The target is chorismate mutase AroH from Bacillus subtilis: MMIRGIRGATTVERDTEEEILQKTKQLLEKIIEENHTKPEDVVQMLLSATPDLHAVFPAKAVRELSGWQYVPVTCMQEMDVTGGLKKCIRVMMTVQTDVPQDQIRHVYLEKVVVLRPDLSLTKNTEL

The starting antibody Fv, numbered sequentially along each chain, was: VH: QITLKESGPTLVKPTQTLTLTCTFSGFSLDDELIAMSWIRQPPGKALEWLASIASDDVKFYNPSLKSRLTVTKDTSKNQVVLTMTNMDPVDTATYYCARANISGIDYWGQGTLVTVSS VL: DIQMTQSPSSLSTSVGDRVTITCRASQDIDYYLAWYQQKPGKAPKLLIYDASDLDSGVASRFSGSGSGTDFTFTISSLQPEDVATYFCQQYLEAPPTFGQGTKLEIK

Here is the predicted structure of the unmutated complex.
């Protein structure tokens, strides 16, 4: 039994509650699916948003996941530095698992896949 | 302040290998959502993306040039290096180092003109 | 590859005039389009990302619009310091590709 971090990121087109919650939920659901994550194995979840997102805390999307009510979740603002990312939501999920570190499936959606096509969850991406 | 600076030869002969170094400051290439890119612009023509390298050493190449390109990085020196083999006069261009993120290319180097002639 | 076609290739107009430059993609690129300004002898500078969002510190006279295949870049009132070449870039899929540029001059 090991402690592993699972990273993820996604983006929104608009700073709206609907889109922020929808994209955050999609990201979390994909992480859960790809890693077979059970809520009882999650130590904590950290969610960040870039400073240009104001409409809602992304952590509210966790309330839409059945069985996740006891997982501690903290929202943070990504540091507002020169050259920082735009309209981006990130997650760090700390989990107990037997999966080796190099086999953890990090999840990247939306514009992140455009920048890093190798992070698509399909095996058809050439590297 | 984020800065990028290209260095290397400004004149190469046909068939030679071009090696260009980009030295950057004001950030570290540690974020998986940031990549360093090489882009060239022949005189009077459109910009053409050549290659990118991400913090985890994953590399991407323009398919039309892939056999001629190698991109590497040295994170301890904040450097990215482009190697382009078998140079031809049509490869005469200004070569840019650039930083890409999810919103496009947010920082560019000043560029270096490389002339390929006998 | 997605081809990006800009129009016009050059433009000469007066200070205070409204400037419009168009960019057309050979296939749907949603909103994944950026506009850059390059002054002579200088590095390119990002002005607009996601088709319509101004980068930090960019003057409000610059704007972008469009989605899908047709995009427009506008300077609402041309200033002398806006003399430059402007180009668009798609970043929906690799290889990222650029328009050929529009050289803007003052009469």
């Amino acid at each position: 039994m090991m402690i592993r971090g699972i990273r993820g990121a996604t983006t929104v087109e608009r700073d709206t509650e609907e889109e922020i919650l929808q994209k955050t939920k999609q990201l979390l659901e994909k992480i859960i699916e790809e890693n077979h994550t059970k809520p009882e194995d999650v130590v904590q979840m950290l969610l960040s948003a870039t400073p240009d997102l104001h409409a809602v805390f992304p952590a509210k999307a966790v309330r839409e996941l059945s069985g996740w009510q006891y997982v501690p979740v903290t929202c943070m603002q990504e540091m507002d530095v020169t050259g920082g990312l735009k309209k981006c939501i990130r997650v760090m999920m700390t989990v107990q698992t037997d999966v080796p570190q190099d086999q953890i499936r990090h999840v990247y959606l939306e514009k992140v896949v455009v920048l890093r096509p190798d992070l698509s969850l399909t095996k058809n991406t050439e590297l | 302040q984020i800065t990028l600076k290209e260095s290397g030869p400004t004149l190469v002969k046909p068939t030679q290998t071009l090696t260009l170094t980009c030295t950057f400051s004001g950030f570290s290439l540690d974020d998986e959502l940031i990549a360093m890119s090489w882009i060239r612009q022949p005189p009077g023509k459109a910009l053409e993306w050549l290659a990118s390298i991400a913090s985890d050493d994953v590399k991407f190449y323009n398919p039309s040039l892939k056999s001629r390109l190698t991109v590497t990085k040295d994170t301890s020196k904040n450097q990215v290096v482009l190697t382009m083999t078998n140079m031809d006069p049509v490869d005469t261009a200004t070569y840019y180092c650039a930083r890409a993120n999810i919103s496009g290319i947010d920082y560019w180097g000043q560029g270096t003109l490389v002339t390929v002639s006998s | 590859d997605i081809q990006m076609t800009q129009s016009p290739s050059s433009l000469s107009t007066s200070v205070g005039d409204r400037v419009t430059i168009t960019c057309r993609a050979s296939q749907d690129i949603d909103y994944y389009l950026a506009w850059y300004q390059q002054k002579p002898g200088k590095a390119p500078k990002l002005l607009i990302y996601d088709a319509s969002d101004l980068d930090s510190g960019v003057a409000s006279r610059f704007s972008g619009s469009g989605s899908g295949t047709d995009f427009t870049f506008t300077i609402s009132s041309l200033q002398p310091e806006d003399v430059a070449t402007y180009f668009c870039q798609q970043y929906l899929e690799a290889p990222p590709t650029f328009g050929q540029g529009t050289k803007l001059e003052i009469k």

Nothing here was measured; all structures and outcomes are computed predictions.

Round 1 made heavy p.Glu32Asp and p.Asp56Tyr in the starting design, the initial template. Heavy Glu32 had formed salt bridges with target Arg7 and Arg90 and hydrogen bonds with target Tyr108 and Arg116, while heavy Asp56 had paired with that same Arg116. Predicted binding was greatly reduced, and the template stayed. No reliable pose emerged. A shorter acid at 32 may have fallen short of its arginines, and tyrosine removed the charge at 56, but the effects could not be separated.

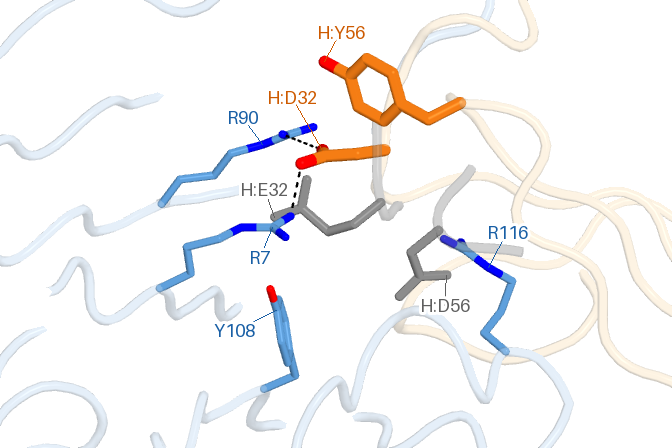
Heavy p.Glu32Asp and p.Asp56Tyr, with old side chains gray, new ones orange, and target Arg7, Arg90, Tyr108 and Arg116 blue. The close-ups each come from a single predicted structure, whose polar contacts are dashed; the text follows the consensus of the predictions, so the two can differ.

Round 2 combined heavy p.Phe60Lys and p.Tyr107Ser with light p.Tyr49Gln. These rings had rested against target Arg116 through Asp118, Gly83 and Lys86, respectively. The set sharply reduced predicted binding and was dropped. The complex could not be placed with confidence, so lost aromatic packing was only a plausible cause.

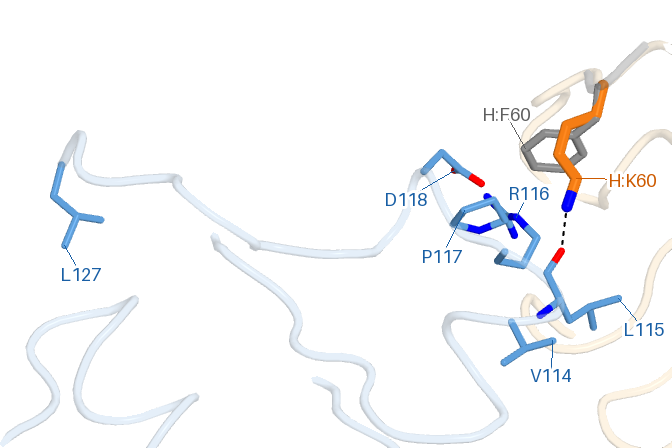
Heavy p.Phe60Lys with target Arg116, Pro117 and Asp118.

Round 3 introduced p.Ala100Arg, p.Ile102Leu and p.Ser103Asp in heavy CDR3. Heavy Ile102 had sat among target Leu85, Cys88, Lys111, Val112 and Leu115. Heavy Ala100 had only grazed target Leu115, and heavy Ser103 target Lys86 and Lys111. Predicted binding improved, and this became the template. Heavy Leu102 kept the same neighbors, heavy Arg100 lay against target Leu115, and heavy Asp103 met target Lys86 while forming a salt bridge with Lys111. An acid beside these lysines probably helped, though it was not tested alone.

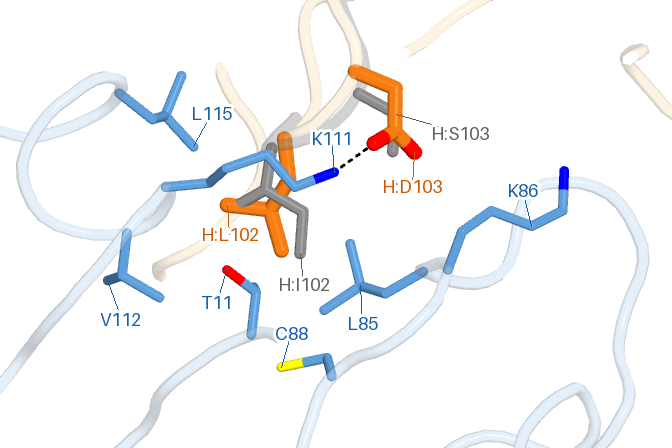
Heavy p.Ile102Leu and p.Ser103Asp with target Leu85, Lys86, Cys88, Lys111, Val112 and Leu115.

Round 4 tried light p.Tyr31Ile and p.Asp55Glu, where the tyrosine had touched target Glu13 and the aspartate had paired with target Lys86. With predicted binding essentially unchanged, the template was kept. Both replacements preserved those contacts, suggesting that neither the ring nor the acid's exact length mattered much.

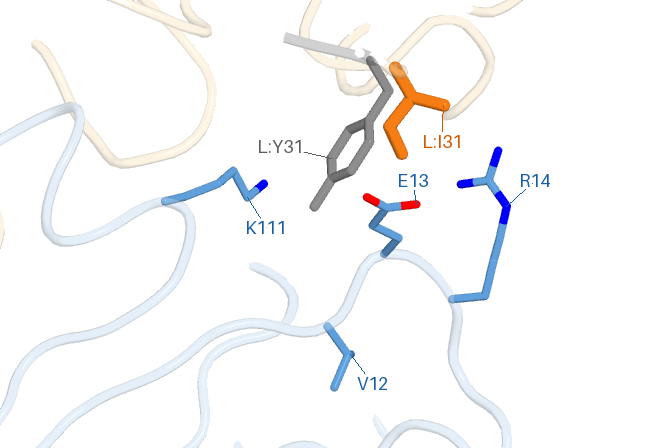
Light p.Tyr31Ile with target Val12, Glu13, Arg14 and Lys111.

Round 5 brought together heavy p.Asp103Glu and light p.Tyr32Asn and p.Leu92Trp. Heavy Asp103 had paired with target Lys111, light Tyr32 had covered target Lys111 and Val114, and light Leu92 had brushed that valine. Predicted binding was reduced, so none was retained. Heavy Glu103 switched its salt bridge to target Lys86, light Asn32 hardly reached target Lys111, and light Trp92 remained marginal. A looser hold around target Lys111 may explain the loss.

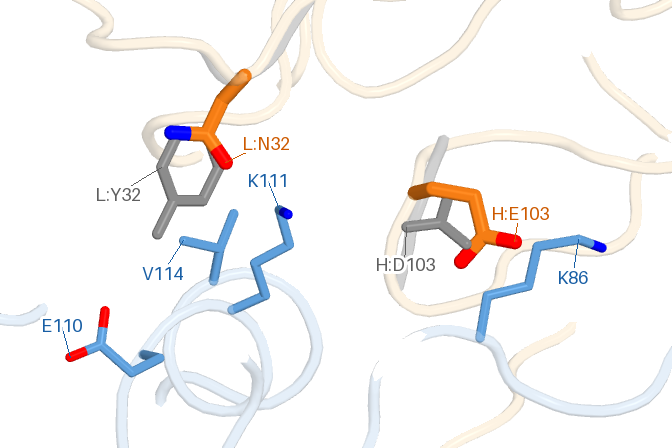
Heavy p.Asp103Glu and light p.Tyr32Asn with target Lys86, Lys111 and Val114.

Round 6 made heavy p.Leu33Val and p.Val58Ala plus light p.Tyr32Ile. The leucine had contacted target Leu85 and Val112, the valine target Arg116 and Asp118, and the tyrosine target Lys111 and Val114. This left predicted binding about unchanged and the template in place. Heavy Val33 kept its partners and light Ile32 still leaned on target Lys111, while heavy Ala58 nearly lost touch. Smaller nonpolar residues seemed adequate here.

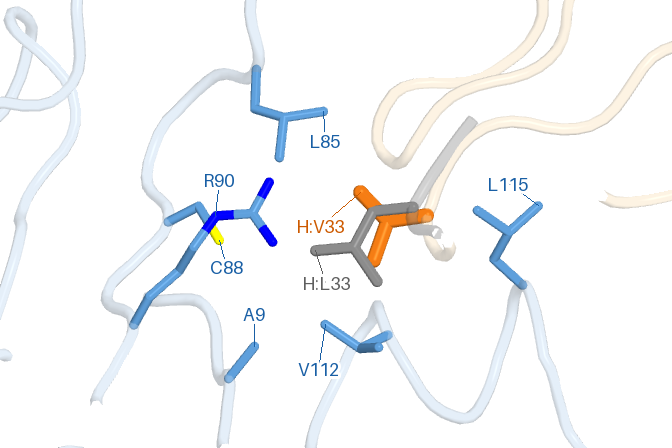
Heavy p.Leu33Val with target Leu85, Arg90 and Val112.

Round 7 paired heavy p.Asn101His with light p.Asp50Glu. The asparagine had skimmed target Leu85 and Leu115, and the aspartate had bridged target Lys87 and Lys111. Predicted binding was strongly reduced, and the pair was discarded. There was no dependable pose to inspect. The longer acid might have fitted poorly between the lysines, or histidine might have crowded heavy CDR3.

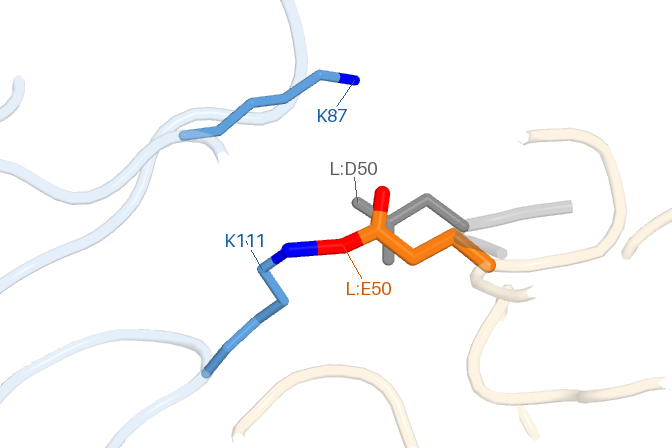
Light p.Asp50Glu with target Lys87 and Lys111.

Round 8 tested heavy p.Asp56Glu and p.Val58Trp in CDR2. The aspartate had formed a salt bridge with target Arg116, and the valine had lain against target Arg116 and Asp118. The result was greatly reduced predicted binding, and the template stood. Heavy Glu56 lost the bridge and only grazed target Arg7, while heavy Trp58 contacted target Asp118 and Lys123. Together with round 1, this suggested a need for aspartate at 56, although neither round changed it alone.

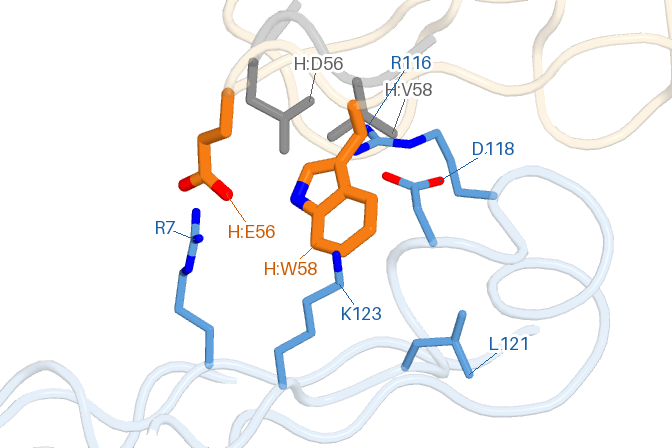
Heavy p.Asp56Glu and p.Val58Trp with target Arg7, Arg116, Asp118 and Lys123.

Round 9 combined heavy p.Asn101Thr, at the fringe of target Leu85 and Leu115, with light p.Tyr31Ile, where the ring had met target Glu13. Predicted binding was effectively unchanged, and neither was adopted. Heavy Thr101 just reached target Leu115, and light Ile31 again kept its contact. Both positions appeared peripheral enough to accept compact replacements.

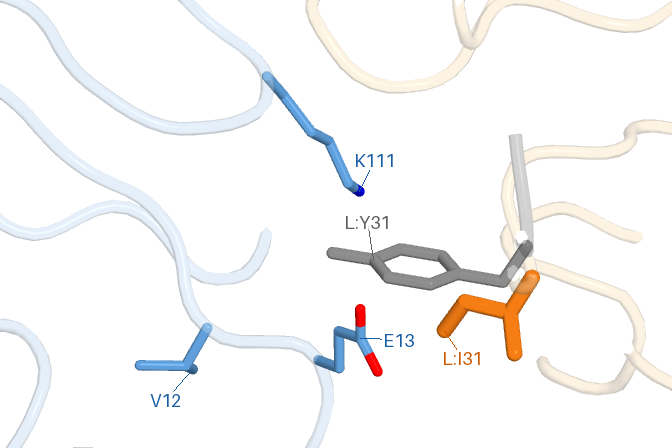
Light p.Tyr31Ile with target Val12, Glu13 and Lys111.

Round 10 introduced heavy p.Ala54Phe and light p.Ala94Tyr. Heavy Ala54 had touched target Arg116, whereas light Ala94 had no consistent partner. Predicted binding was greatly improved, making this the new template. Heavy Phe54 lay against target Leu115 and Arg116. Light Tyr94 contacted target Leu115 and Pro117 and hydrogen-bonded to that leucine's backbone. The rings probably filled space the alanines had left open around this stretch, though their separate shares were unknown.

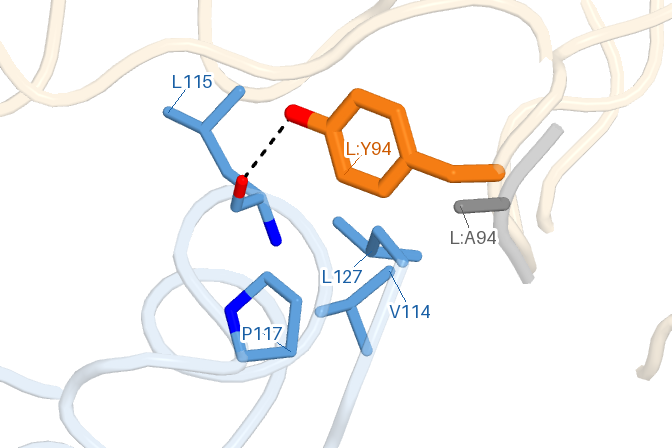
Light p.Ala94Tyr with target Val114, Leu115 and Pro117.

Round 11 tried light p.Ala51Ile and p.Leu92Tyr. The alanine had made no lasting contact, while the leucine by now rested on target Val114. Predicted binding remained about unchanged, so the template stayed. Light Ile51 also found no partner, and light Tyr92 only brushed the valine, suggesting that close packing there contributed little.

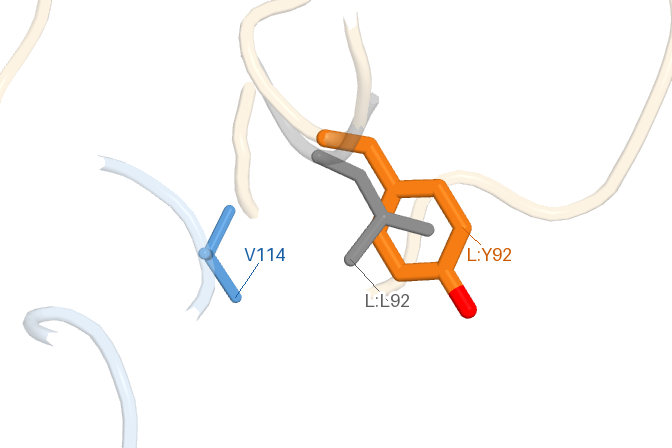
Light p.Leu92Tyr with target Val114.

Round 12 made heavy p.Asp31Trp and p.Arg99Ser. The aspartate had paired with target Arg90, close to the like charge of target Glu78, and the arginine had hydrogen-bonded to the backbone of target Gly83. Predicted binding was slightly reduced, and both were left behind. Neither replacement held a steady contact, and heavy Glu32 also lost its bridge to target Arg90. New contacts from heavy Ser28 to target Val81 and Thr82 may have softened the loss.

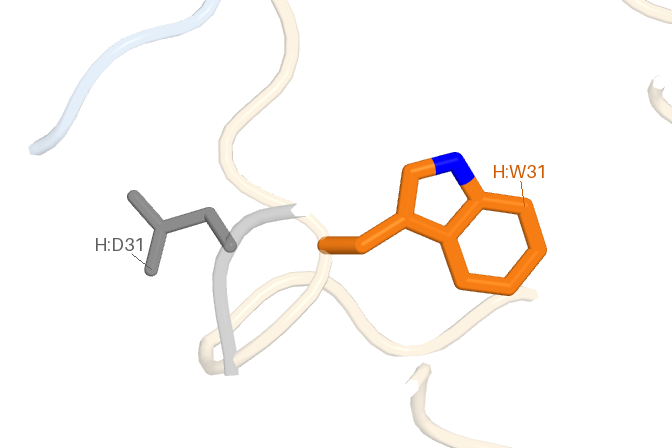
Heavy p.Asp31Trp, with the old binder overlaid on the new pose and no target residue near enough to draw.

Round 13 combined light p.Tyr31Lys, p.Asp55Glu and p.Leu92Tyr, at positions that had contacted target Glu13, Lys86 and Val114, respectively. The template was retained, as predicted binding was practically unchanged. Light Glu55 kept the salt bridge and light Tyr92 made only glancing contact. Light Lys31 formed no stable pair with target Glu13, a reminder that nearby opposite charges need not engage.

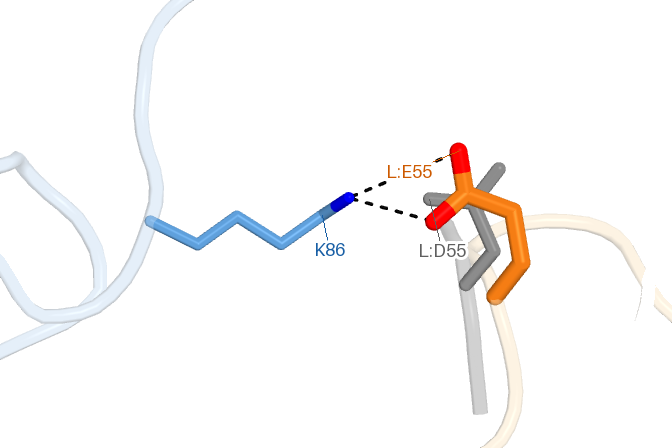
Light p.Asp55Glu with target Lys86.

Round 14 tested heavy p.Met36Leu and p.Arg100Ala with light p.Asp55Glu. The methionine had no regular target contact, the arginine had touched target Leu115, and the aspartate had paired with target Lys86. Predicted binding came out roughly unchanged, and nothing was carried forward. Neither heavy replacement engaged the target, while the salt bridge survived. The arginine's contact therefore looked dispensable.

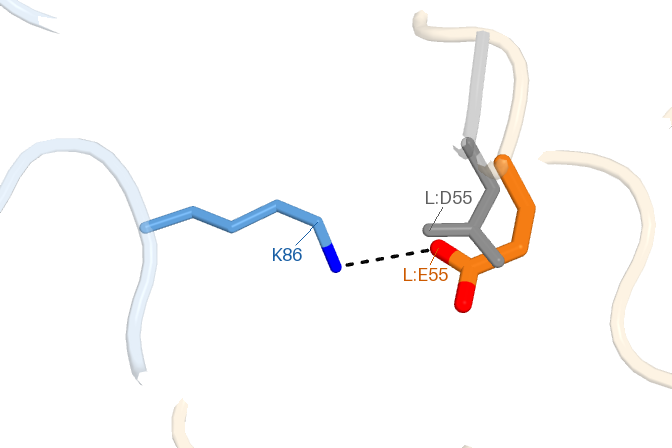
Light p.Asp55Glu beside target Lys86.

Round 15 paired heavy p.Arg100Ala with light p.Leu92Tyr, replacing residues that had rested on target Leu115 and Val114, respectively. Predicted binding improved slightly, and this became the template. Heavy Ala100 had no steady partner, light Tyr92 skimmed target Val114, and heavy Val58 regained contact with target Asp118. The contacts did not clearly explain the gain, and both changes had appeared in neutral combinations before.

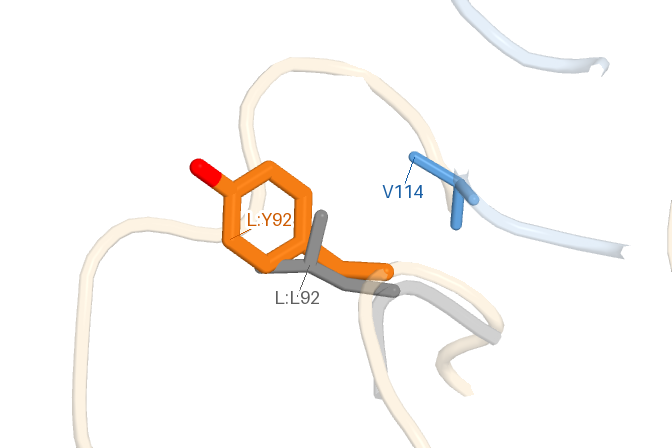
Light p.Leu92Tyr beside target Val114.

The round 15 design was the best overall, with predicted binding greatly improved over the start and a confidently modelled interface. It carried heavy p.Ala54Phe, p.Ile102Leu and p.Ser103Asp and light p.Leu92Tyr and p.Ala94Tyr: VH: QITLKESGPTLVKPTQTLTLTCTFSGFSLDDELIAMSWIRQPPGKALEWLASIFSDDVKFYNPSLKSRLTVTKDTSKNQVVLTMTNMDPVDTATYYCARANLDGIDYWGQGTLVTVSS VL: DIQMTQSPSSLSTSVGDRVTITCRASQDIDYYLAWYQQKPGKAPKLLIYDASDLDSGVASRFSGSGSGTDFTFTISSLQPEDVATYFCQQYYEYPPTFGQGTKLEIK

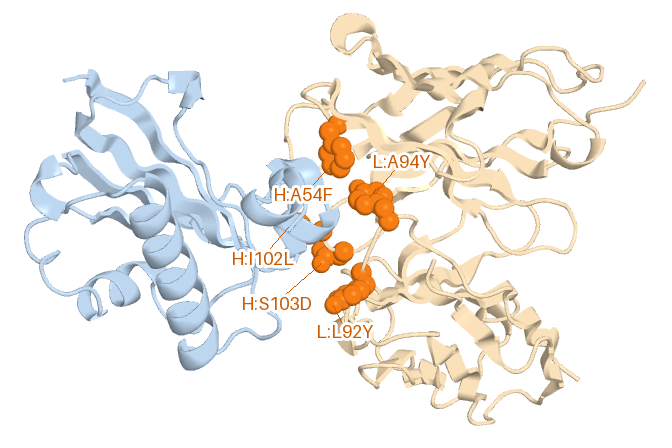
The whole final complex, with the target pale blue, the binder pale orange and side chains differing from the start as orange spheres.

For this target, the predictions favored well-placed acids around a nonpolar center. On the heavy chain, that meant Asp31 facing target Arg90, Glu32 facing target Arg7 and Arg90, Asp56 facing target Arg116, and Asp103 facing target Lys111. Light Asp50, Asp53 and Asp55 served the cluster of target Lys86, Lys87 and Lys111. The center favored aliphatic residues at heavy 33 and 102 against target Leu85 and Val112, and aromatics at heavy 54, heavy 60 and light 94 around target Leu115 through Pro117, with tyrosine at 94 adding a hydrogen bond.

The predictions argued against treating aspartate and glutamate as interchangeable: combinations swapping them at heavy 32, 56 or 103 or light 50 all lost ground, although light 55 accepted either. They also disfavored sets that put polar residues in place of the rings at heavy 60 and 107 or light 32 and 49, and, mildly, the joint loss of heavy Asp31 and Arg99. Light 31 and 92 and heavy 100 appeared to leave the most room for variation.